# Binder edits at the interface with a Salmonella HEAT repeat protein

The target is a HEAT repeat domain-containing protein from Salmonella enterica.

Target sequence: MRNCENLFVFLENMFQLNKSVLIRASIINALGHFCKKDKHFEKEFINLCTKVIHDKSANVRCAIAAALSNINDNSTIPLLLCLLRDNNSAVKNWAAFSINFNQYDTEDIREEFVGMLLDTNDDIRIEVISGLAERKDERVLETIIKELKKDVIFDEIIIAAGNAGSKELLPILNELLNEFRDERIIDKINESIKKIKENVCE

Starting minibinder sequence: NFIEEFFEEFEKAYKDKDVYKFIEDIFEEILKKLDKLDGDDEDKKELIKMVKSFLEFLKKNDLSPDDAIILFPAILEIVQNVLGN

A model of the two together, with the target as the first chain:
């Protein structure tokens, strides 16, 4: 017999009264860790996050977005979509990470990710490219090709090309083999080519 | 490590069914240490208020022993997080 309602009323009251951003974020982080350890508190934690999702501090909103990765429950999707639309880049990035970590896939998620493909923040752009590639959403393919033509190419884009599994990416991946001498990068390109060939032969 | 020391003693006290007194003693000691720290840091002031509120909550016996397992390490994590900054 758990008195979880009184526990979370206490913590919500401390959250609402506390002026410290660090303490408010720490409350969210600590409760998120407990949800990973004991799933009985997930419903009450989701309720708290819902109540405080518009905290004035981006650090608190980042803590919420990151802590939601500890919960695999479709009821968190509306919260994560809200945080994905945040004006702060770190909040958006954490929300995208948490969506991908739990492998949520809805039309709304895909539409938000597509809208973020040209984000100037590299971490956000890489996260949503990787996310759409994993979901095999063909709308990512043009962006992957553009990223692979850049002077500096992130390893994650090479990996995303393999995950997208489209034969349209084979020509540019083969061209990249001729342009790199670094064996670590060549190995990643070959792994992605292999993934694409395996997916096409299905 | 600060949390690991208290968590081991907490598990021993829980097996002995004396968990409320143990938690109270630990957080009263934490409060004494916080009062000795220098600074007008707003985070420290808010942490002291939170620990005092937690002690009042414990004294009213609004928690089952099973619920104390959750709250005690959560509060310790918050204290460690604030003090580590």
């Amino acid at each position: 017999m758990r008195n979880c309602e009184n526990l979370f009323v206490f913590l919500e009251n401390m959250f609402q009264l506390n002026k410290s951003v660090l303490i408010r974020a720490s409350i969210i982080n600590a409760l998120g860790h407990f949800c990973k350890k004991d799933k009985h508190f997930e419903k009450e934690f989701i309720n708290l996050c819902t109540k405080v999702i518009h905290d004035k501090s981006a650090n608190v909103r980042c803590a919420i977005a990151a802590a939601l990765s500890n919960i695999n429950d479709n009821s968190t999707i509306p919260l994560l979509l809200c945080l994905l639309r945040d004006n702060n880049s770190a909040v958006k990035n954490w929300a995208a990470f948490s969506i991908n970590f739990n492998q949520y896939d809805t039309e709304d998620i895909r539409e938000e990710f597509v809208g973020m493909l040209l984000d100037t923040n590299d971490d956000i752009r890489i996260e949503v490219i990787s996310g759409l590639a994993e979901r095999k959403d063909e709308r990512v393919l043009e962006t992957i090709i553009k990223e692979l033509k850049k002077d500096v190419i992130f390893d994650e884009i090479i990996i995303a090309a393999g995950n997208a599994g489209s034969k349209e990416l084979l020509p540019i991946l083969n061209e990249l083999l001729n342009e790199f001498r670094d064996e670590r990068i060549i190995d990643k390109i070959n792994e992605s080519i292999k993934k694409i060939k395996e997916n096409v032969c299905e | 490590n600060f949390i690991e020391e208290f968590f081991e003693e907490f598990e021993k006290a829980y097996k002995d069914k004396d968990v409320y007194k143990f938690i109270e003693d630990i957080f009263e000691e934490i409060l004494k240490k916080l009062d000795k720290l220098d600074g007008d840091d707003e985070d420290k002031k808010e942490l002291i208020k939170m620990v005092k509120s937690f002690l009042e909550f414990l004294k009213k016996n609004d928690l089952s022993p099973d619920d104390a397992i959750i709250l005690f390490p959560a509060i310790l994590e918050i204290v460690q997080n604030v003090l580590g900054n």

All structures and changes in binding described here come from computation, not experiment.

## The rim of the interface along binder helices 3 and 4

Trial 1 applies Glu46→Gln + Asp67→Val + Ile70→Asp to the starting binder and is predicted to be damaging. Originally, Glu46 in helix 3 lies against the target's Asn18–Ser20 loop, while in helix 4 Asp67 grazes target Asn3 and Cys4, and Ile70 meets target Phe34 and Phe41. The variant cannot be placed reliably, so no single edit can be blamed.

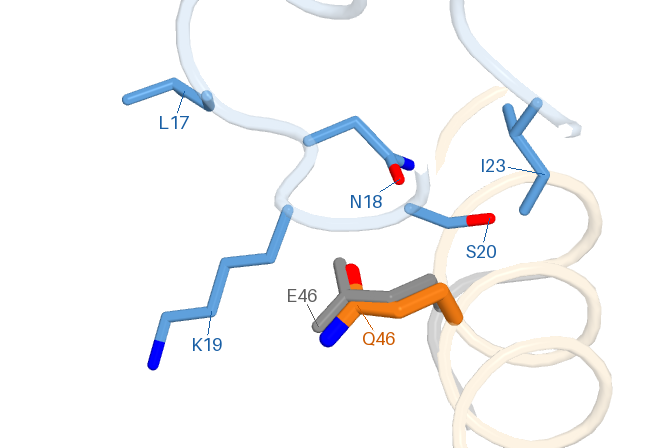
Glu46→Gln beside target Asn18, Lys19 and Ser20, with the old side chain gray, the new one orange and target residues blue. Throughout, dashed lines are the polar contacts of just the one model drawn; only those that persist from model to model count as bonds in the text.

In trial 2, Asp43→Ser + Ser53→Ile + Asp67→Ile is predicted to be severely damaging. Binder Asp43 normally hydrogen-bonds to target Ser20 and touches target Leu22, and Ser53 rests on target Met14. Serine may fall short of the loop, or isoleucine may crowd the methionine, but no dependable structure emerges to confirm either.

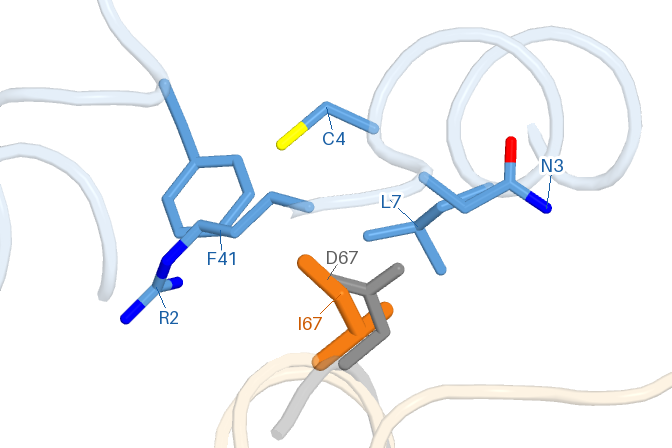
Asp67→Ile, laid onto the earlier pose, near target Arg2, Asn3 and Cys4.

The prediction for trial 3, Asp43→Glu + Glu46→Gln + Leu47→Val, is also strongly damaging. These edits cluster near the target loop, where Leu47 lightly touches target Ile23. Each is conservative, yet together they leave the binding mode uncertain, perhaps because side-chain length matters here.

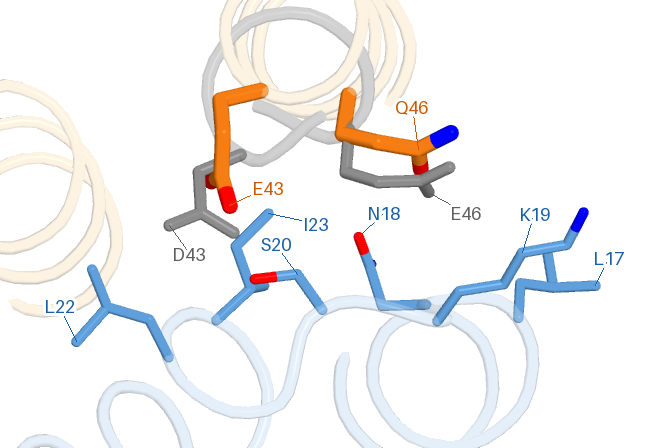
Glu46→Gln + Asp43→Glu near target Asn18, Lys19, Ser20 and Leu22.

Trial 4, Asp67→Val + Ile70→Glu + Glu77→Asn, is predicted to be highly damaging. It puts a charge where Ile70 meets two target phenylalanines and shortens residue 77, which contacts target Ala30 and hydrogen-bonds to target His33. Either could contribute, although the new contacts are unresolved.

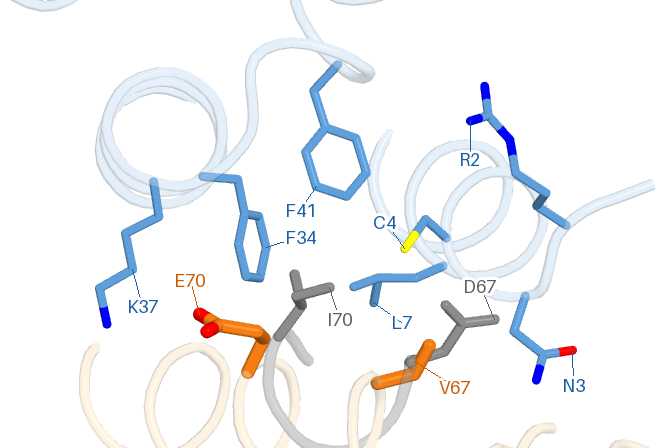
Ile70→Glu + Asp67→Val with target Cys4, Phe34, Lys37 and Phe41.

With Glu46→Gln + Phe57→Arg + Ile70→Gln, trial 5 is likewise expected to be very damaging. Binder Phe57 lies against target Asn6 and Phe10. Making both it and Ile70 polar plausibly weakens packing on the target's aromatic rings, and no credible complex results.

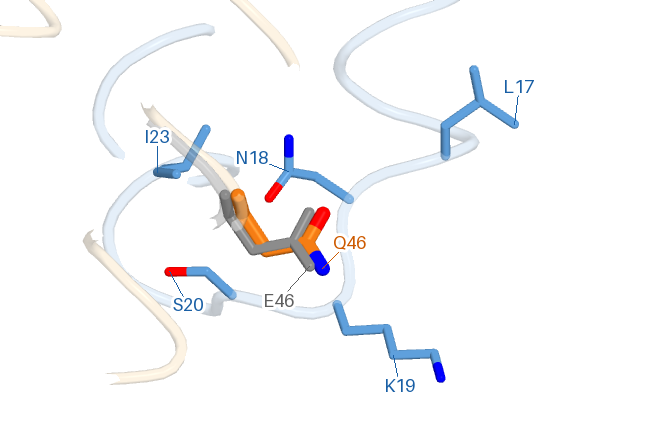
Glu46→Gln among target Leu17, Asn18, Lys19, Ser20 and Ile23.

Trial 6 combines Phe57→Met + Pro73→Arg + Glu77→Ala and is predicted to be severely damaging. The binder gives up its ring beside target Phe10 and its hydrogen-bonding group for target His33, while a long, charged side chain replaces the proline against target Phe34. Its placement is uncertain, and the starting design remains the current lead.

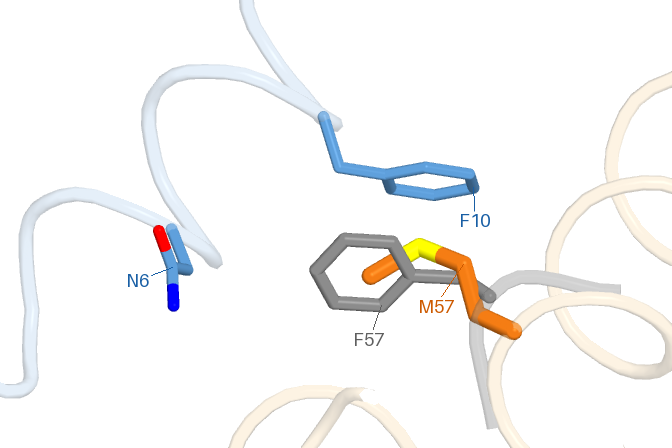
Phe57→Met next to target Asn6 and Phe10.

## The hydrophobic center and its flanks

In trial 7, Met50→Phe + Ser64→Asp + Ile70→Asp is predicted to be advantageous. Where Met50 in helix 3 contacts only target Met14, Phe50 also reaches target Phe10 and Leu11, suggesting that the ring fills this nonpolar patch better. Loop residue Asp64 now brushes target Asn3, and Asp70 keeps target Phe34 but loses target Phe41. Elsewhere, Asn61 gains a hydrogen bond to target Asn6, and Ser53 meets target Phe10 as Leu71 leaves it. The contributions cannot be separated, and all three edits enter the current lead.

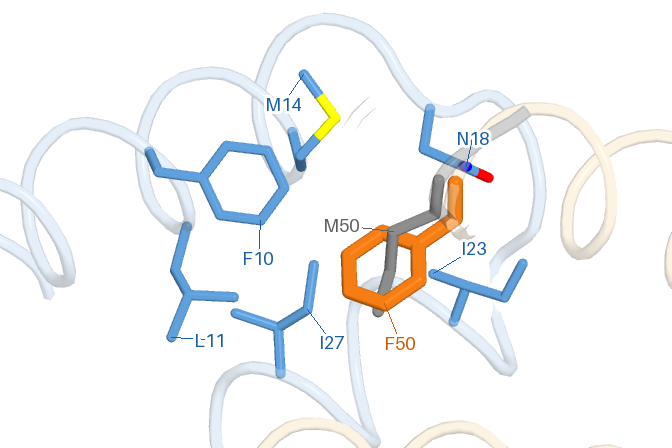
Met50→Phe among target Phe10, Leu11, Met14 and Ile23.

Trial 8 makes the single edit Phe50→Tyr, which is predicted to be strongly damaging. Only a hydroxyl is added to the ring that sits against target Phe10, Leu11 and Met14, yet the binder no longer docks convincingly. The site probably lacks room or a hydrogen-bond partner for that group.

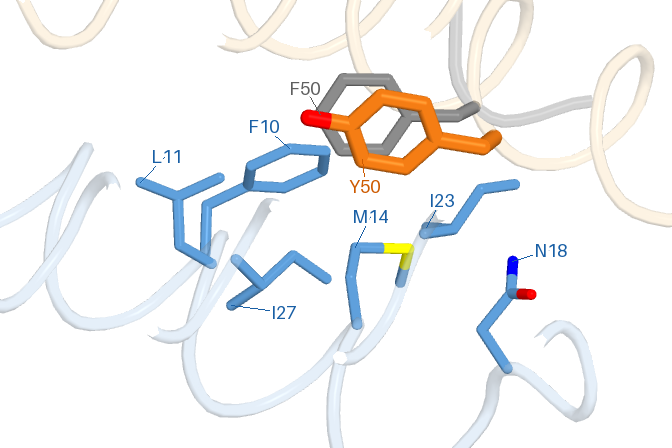
Phe50→Tyr among target Phe10, Leu11, Met14 and Ile27.

For trial 9, Glu46→Gln + Asp62→Gly + Asn81→Val, the predicted effect is advantageous. Gln46 keeps a backbone hydrogen bond with target Asn18 and trades a second bond to that residue for one to the backbone of target Lys19. In helix 4, Val81 settles on target Leu22, a nonpolar partner that Asn81 only skims. Gly62, like the aspartate before it, just reaches target Asn3.

Farther off, Asn61 shifts its hydrogen bonding from target Asn6 to Asn3, Asp67 bonds to the backbone of target Cys4, and Asp70 meets target Lys37. Glu77 loses its bond to target His33, and Ile78 leaves target Ala30. All three edits are carried forward. Gln46 also appears in earlier damaging combinations, which shows how little a group's result says about one member.

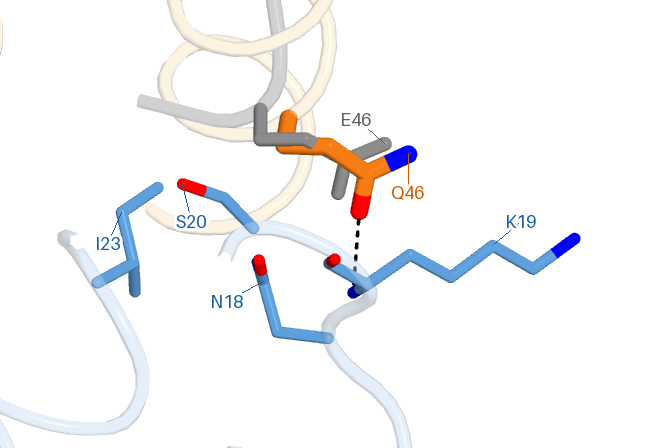
Glu46→Gln alongside target Asn18, Lys19, Ser20 and Ile23.

## Around the target's N-terminal helix

Trial 10, Asp43→Glu + Asn61→Ser + Asp66→Leu, is predicted to be very damaging. In the current lead, Asp43 hydrogen-bonds to target Ser20, Asn61 makes a backbone hydrogen bond with target Asn3, and Asp66 grazes target Lys37. The edits may upset polar contacts at both ends of helix 3, but there is no trustworthy model of the variant complex.

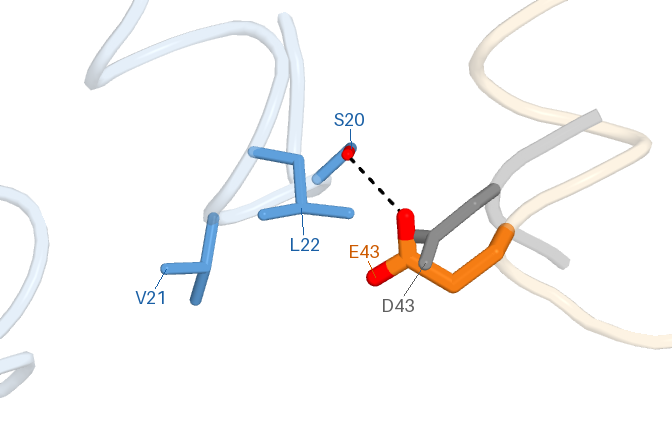
Asp43→Glu beside target Ser20, Val21 and Leu22.

Asp67→Val, alone in trial 11, is predicted to be damaging. The aspartate forms salt bridges with target Arg2 and Lys37 and a hydrogen bond to the backbone of target Cys4. Valine keeps only the packing against that cysteine, so the loss of the carboxylate's interactions is the likely cause.

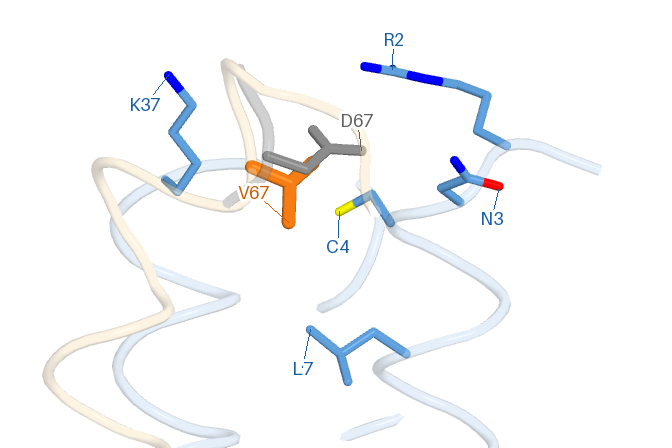
Asp67→Val with target Arg2, Cys4 and Lys37.

Trial 12 introduces Ser53→Met + Phe54→Lys + Asp67→Ser, a set predicted to be severely damaging. It enlarges the small residue against target Phe10 and Met14, places a charge where Phe54 meets target Leu7 and Phe10, and removes the carboxylate at 67. Any of these might explain why no clear binding mode is found.

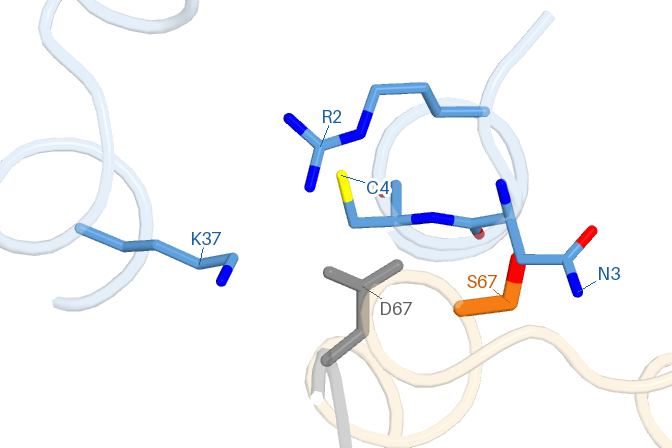
Asp67→Ser, laid onto the earlier pose, with target Arg2, Cys4 and Lys37.

In trial 13, Phe54→Met by itself is predicted to be highly damaging. Methionine retains target Phe10 but loses target Leu7. Binder Phe50 also exchanges target Phe10 for Ile23, Ser53 leaves target Met14, and Asp43 loses its bond to target Ser20. Hydrophobicity alone seems insufficient at 54, where the broad, rigid ring may help seat helix 3.

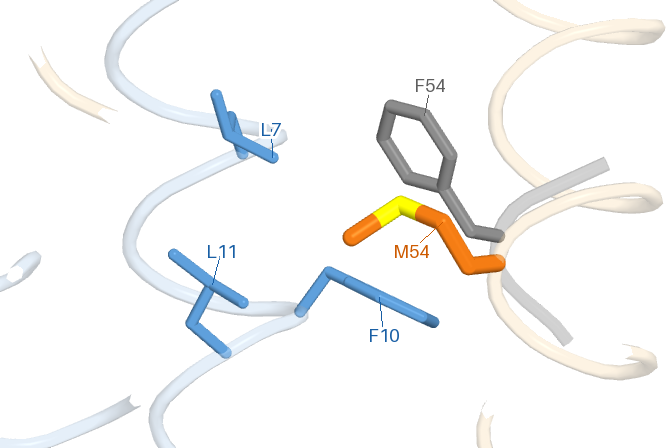
Phe54→Met near target Leu7, Phe10 and Leu11.

## The helical contact face and positions beyond it

Trial 14, Asp66→Glu + Ala74→Ile + Ile78→Thr, is predicted to be tolerated, with essentially no net change. Ile74 extends from target Ala30 to target Leu11, Ser26 and Ile27, whereas Thr78 gives up target Ser26 and Ile27 and scarcely reaches target Ile23. Added bulk on one turn of helix 4 may offset its loss on the next. Glu66 gains a backbone hydrogen bond with target Lys37, Asp64 bonds to target Asn3, and the contacts of binder residues 43, 50 and 53 shift as in trial 13. The edits are not retained.

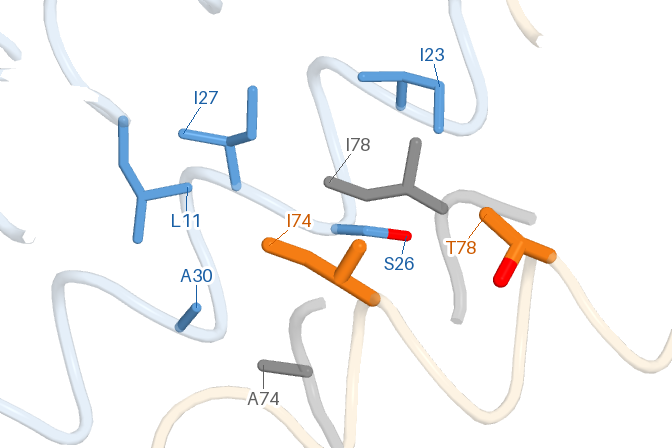
Ala74→Ile + Ile78→Thr, with the old binder laid onto the new pose, near target Leu11, Ile23, Ser26, Ile27 and Ala30.

Ser53→Pro + Gly62→Met + Ile78→Tyr, in trial 15, is expected to be very damaging. Proline may distort helix 3 opposite target Phe10 and Met14, and tyrosine may be too large for the space beside target Ile23, Ser26 and Ile27. Methionine adds bulk near target Asn3. Without a reliable complex, the cause stays open.

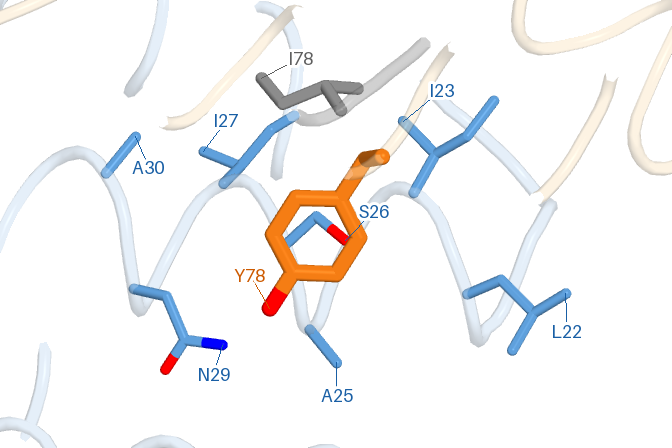
Ile78→Tyr, laid onto the earlier pose, near target Ile23, Ser26 and Ile27.

Trial 16 brings Ser53→Thr + Phe57→Ile + Gly62→Ala and is predicted to be strongly damaging. The ring spanning target Asn6, Leu7 and Phe10 is removed, helix 3 receives two β-branched residues, and the loop near target Asn3 loses its flexible glycine. Poorer packing is plausible, though the variant's position is unresolved.

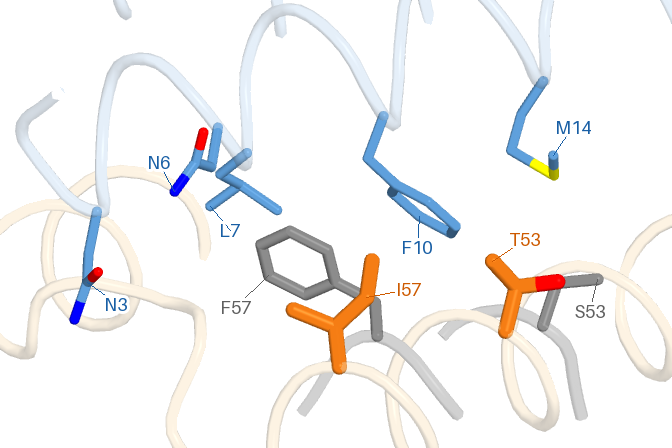
Phe57→Ile + Ser53→Thr, laid onto the earlier pose, with target Asn6, Leu7, Phe10 and Met14.

In trial 17, Glu28→Lys is predicted to be advantageous. This helix 2 position has no steady target contact before or after the charge reversal. Elsewhere, Phe50 gains target Ile23, Pro73 meets target His33 and Asn61 regains its bond to target Asn6, while Asp43, Leu71 and Ile78 lose target Ser20, Leu7 and Ile23, respectively. These contacts do not clearly explain the result. Lys28 joins the current lead.

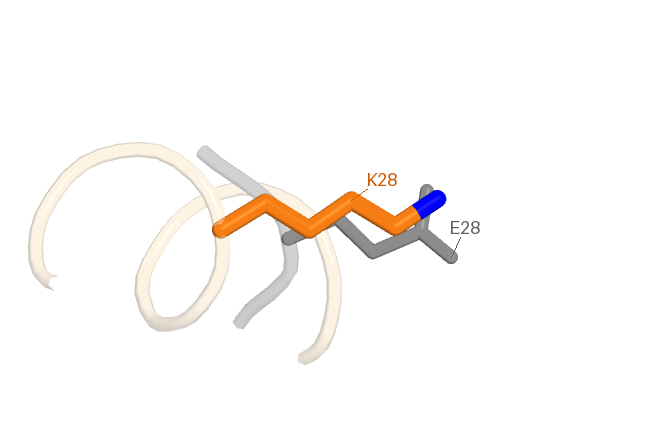
Glu28→Lys, with no target residue close enough to be drawn.

Trial 18, Asn61→Phe + Leu71→Lys + Ile78→Trp, is predicted to be severely damaging. It replaces the residue that hydrogen-bonds to target Asn3 and Asn6, adds a positive charge beside target Cys4, Phe34 and Lys37, and puts a bulky ring where Ile78 meets target Leu11. Repulsion and crowding could both contribute, but no dependable structure results.

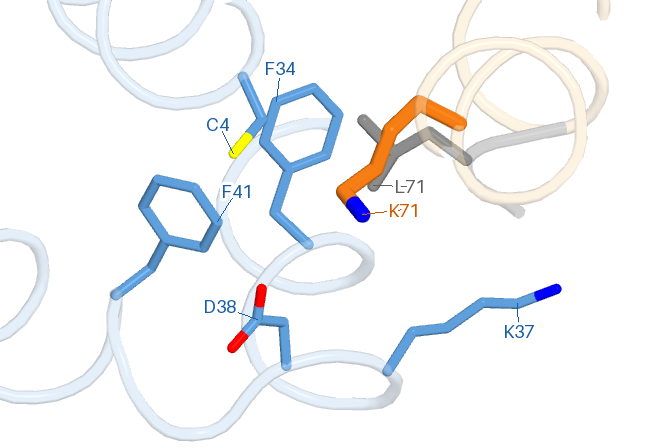
Leu71→Lys near target Cys4, Phe34 and Lys37.

## The interface as a whole

The best design is that of trial 17, which is predicted to bind far better than the start. It carries Glu28→Lys + Glu46→Gln + Met50→Phe + Asp62→Gly + Ser64→Asp + Ile70→Asp + Asn81→Val, and its interface is modelled with confidence.

Final sequence: NFIEEFFEEFEKAYKDKDVYKFIEDIFKEILKKLDKLDGDDEDKKQLIKFVKSFLEFLKKNGLDPDDAIDLFPAILEIVQVVLGN

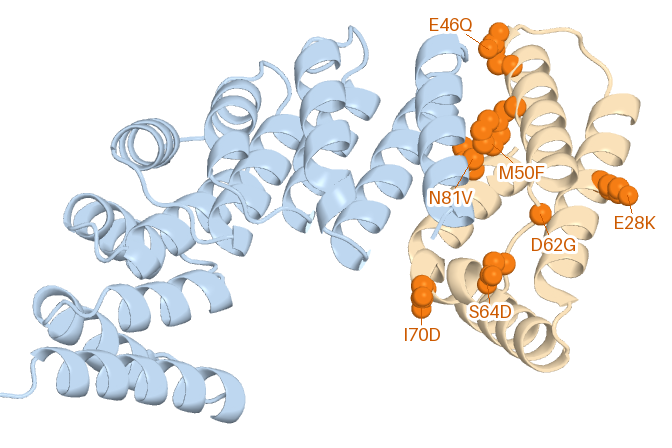
The whole final complex, with the target pale blue, the binder pale orange and side chains that differ from the start as orange spheres.

The predictions favor a binder with phenylalanines at 50, 54 and 57, covering target Leu7, Phe10, Leu11, Met14 and Ile23, and a small Ser53 among them. Single edits support phenylalanine at 50 and 54, while the evidence at 53 and 57 comes from combinations. On helix 4, nonpolar Leu71, Ala74, Ile78 and Val81 extend the packing from target Phe34 to target Leu22, with some freedom to redistribute bulk between 74 and 78.

At the rim, the favored design has Gln46 hydrogen-bonding to the target's Asn18–Ser20 loop, Asn61 bonding to target Asn3 and Asn6, Asp67 beside target Cys4, and Asp70 in a salt bridge with target Lys37. Lysine is preferred to glutamate at binder position 28, for no evident structural reason. The predictions argue directly against tyrosine at 50, methionine at 54 and valine at 67. More tentatively, they disfavor positive charges at 54, 57, 71 and 73, large aromatics at 78, proline at 53 and replacement of Asp43.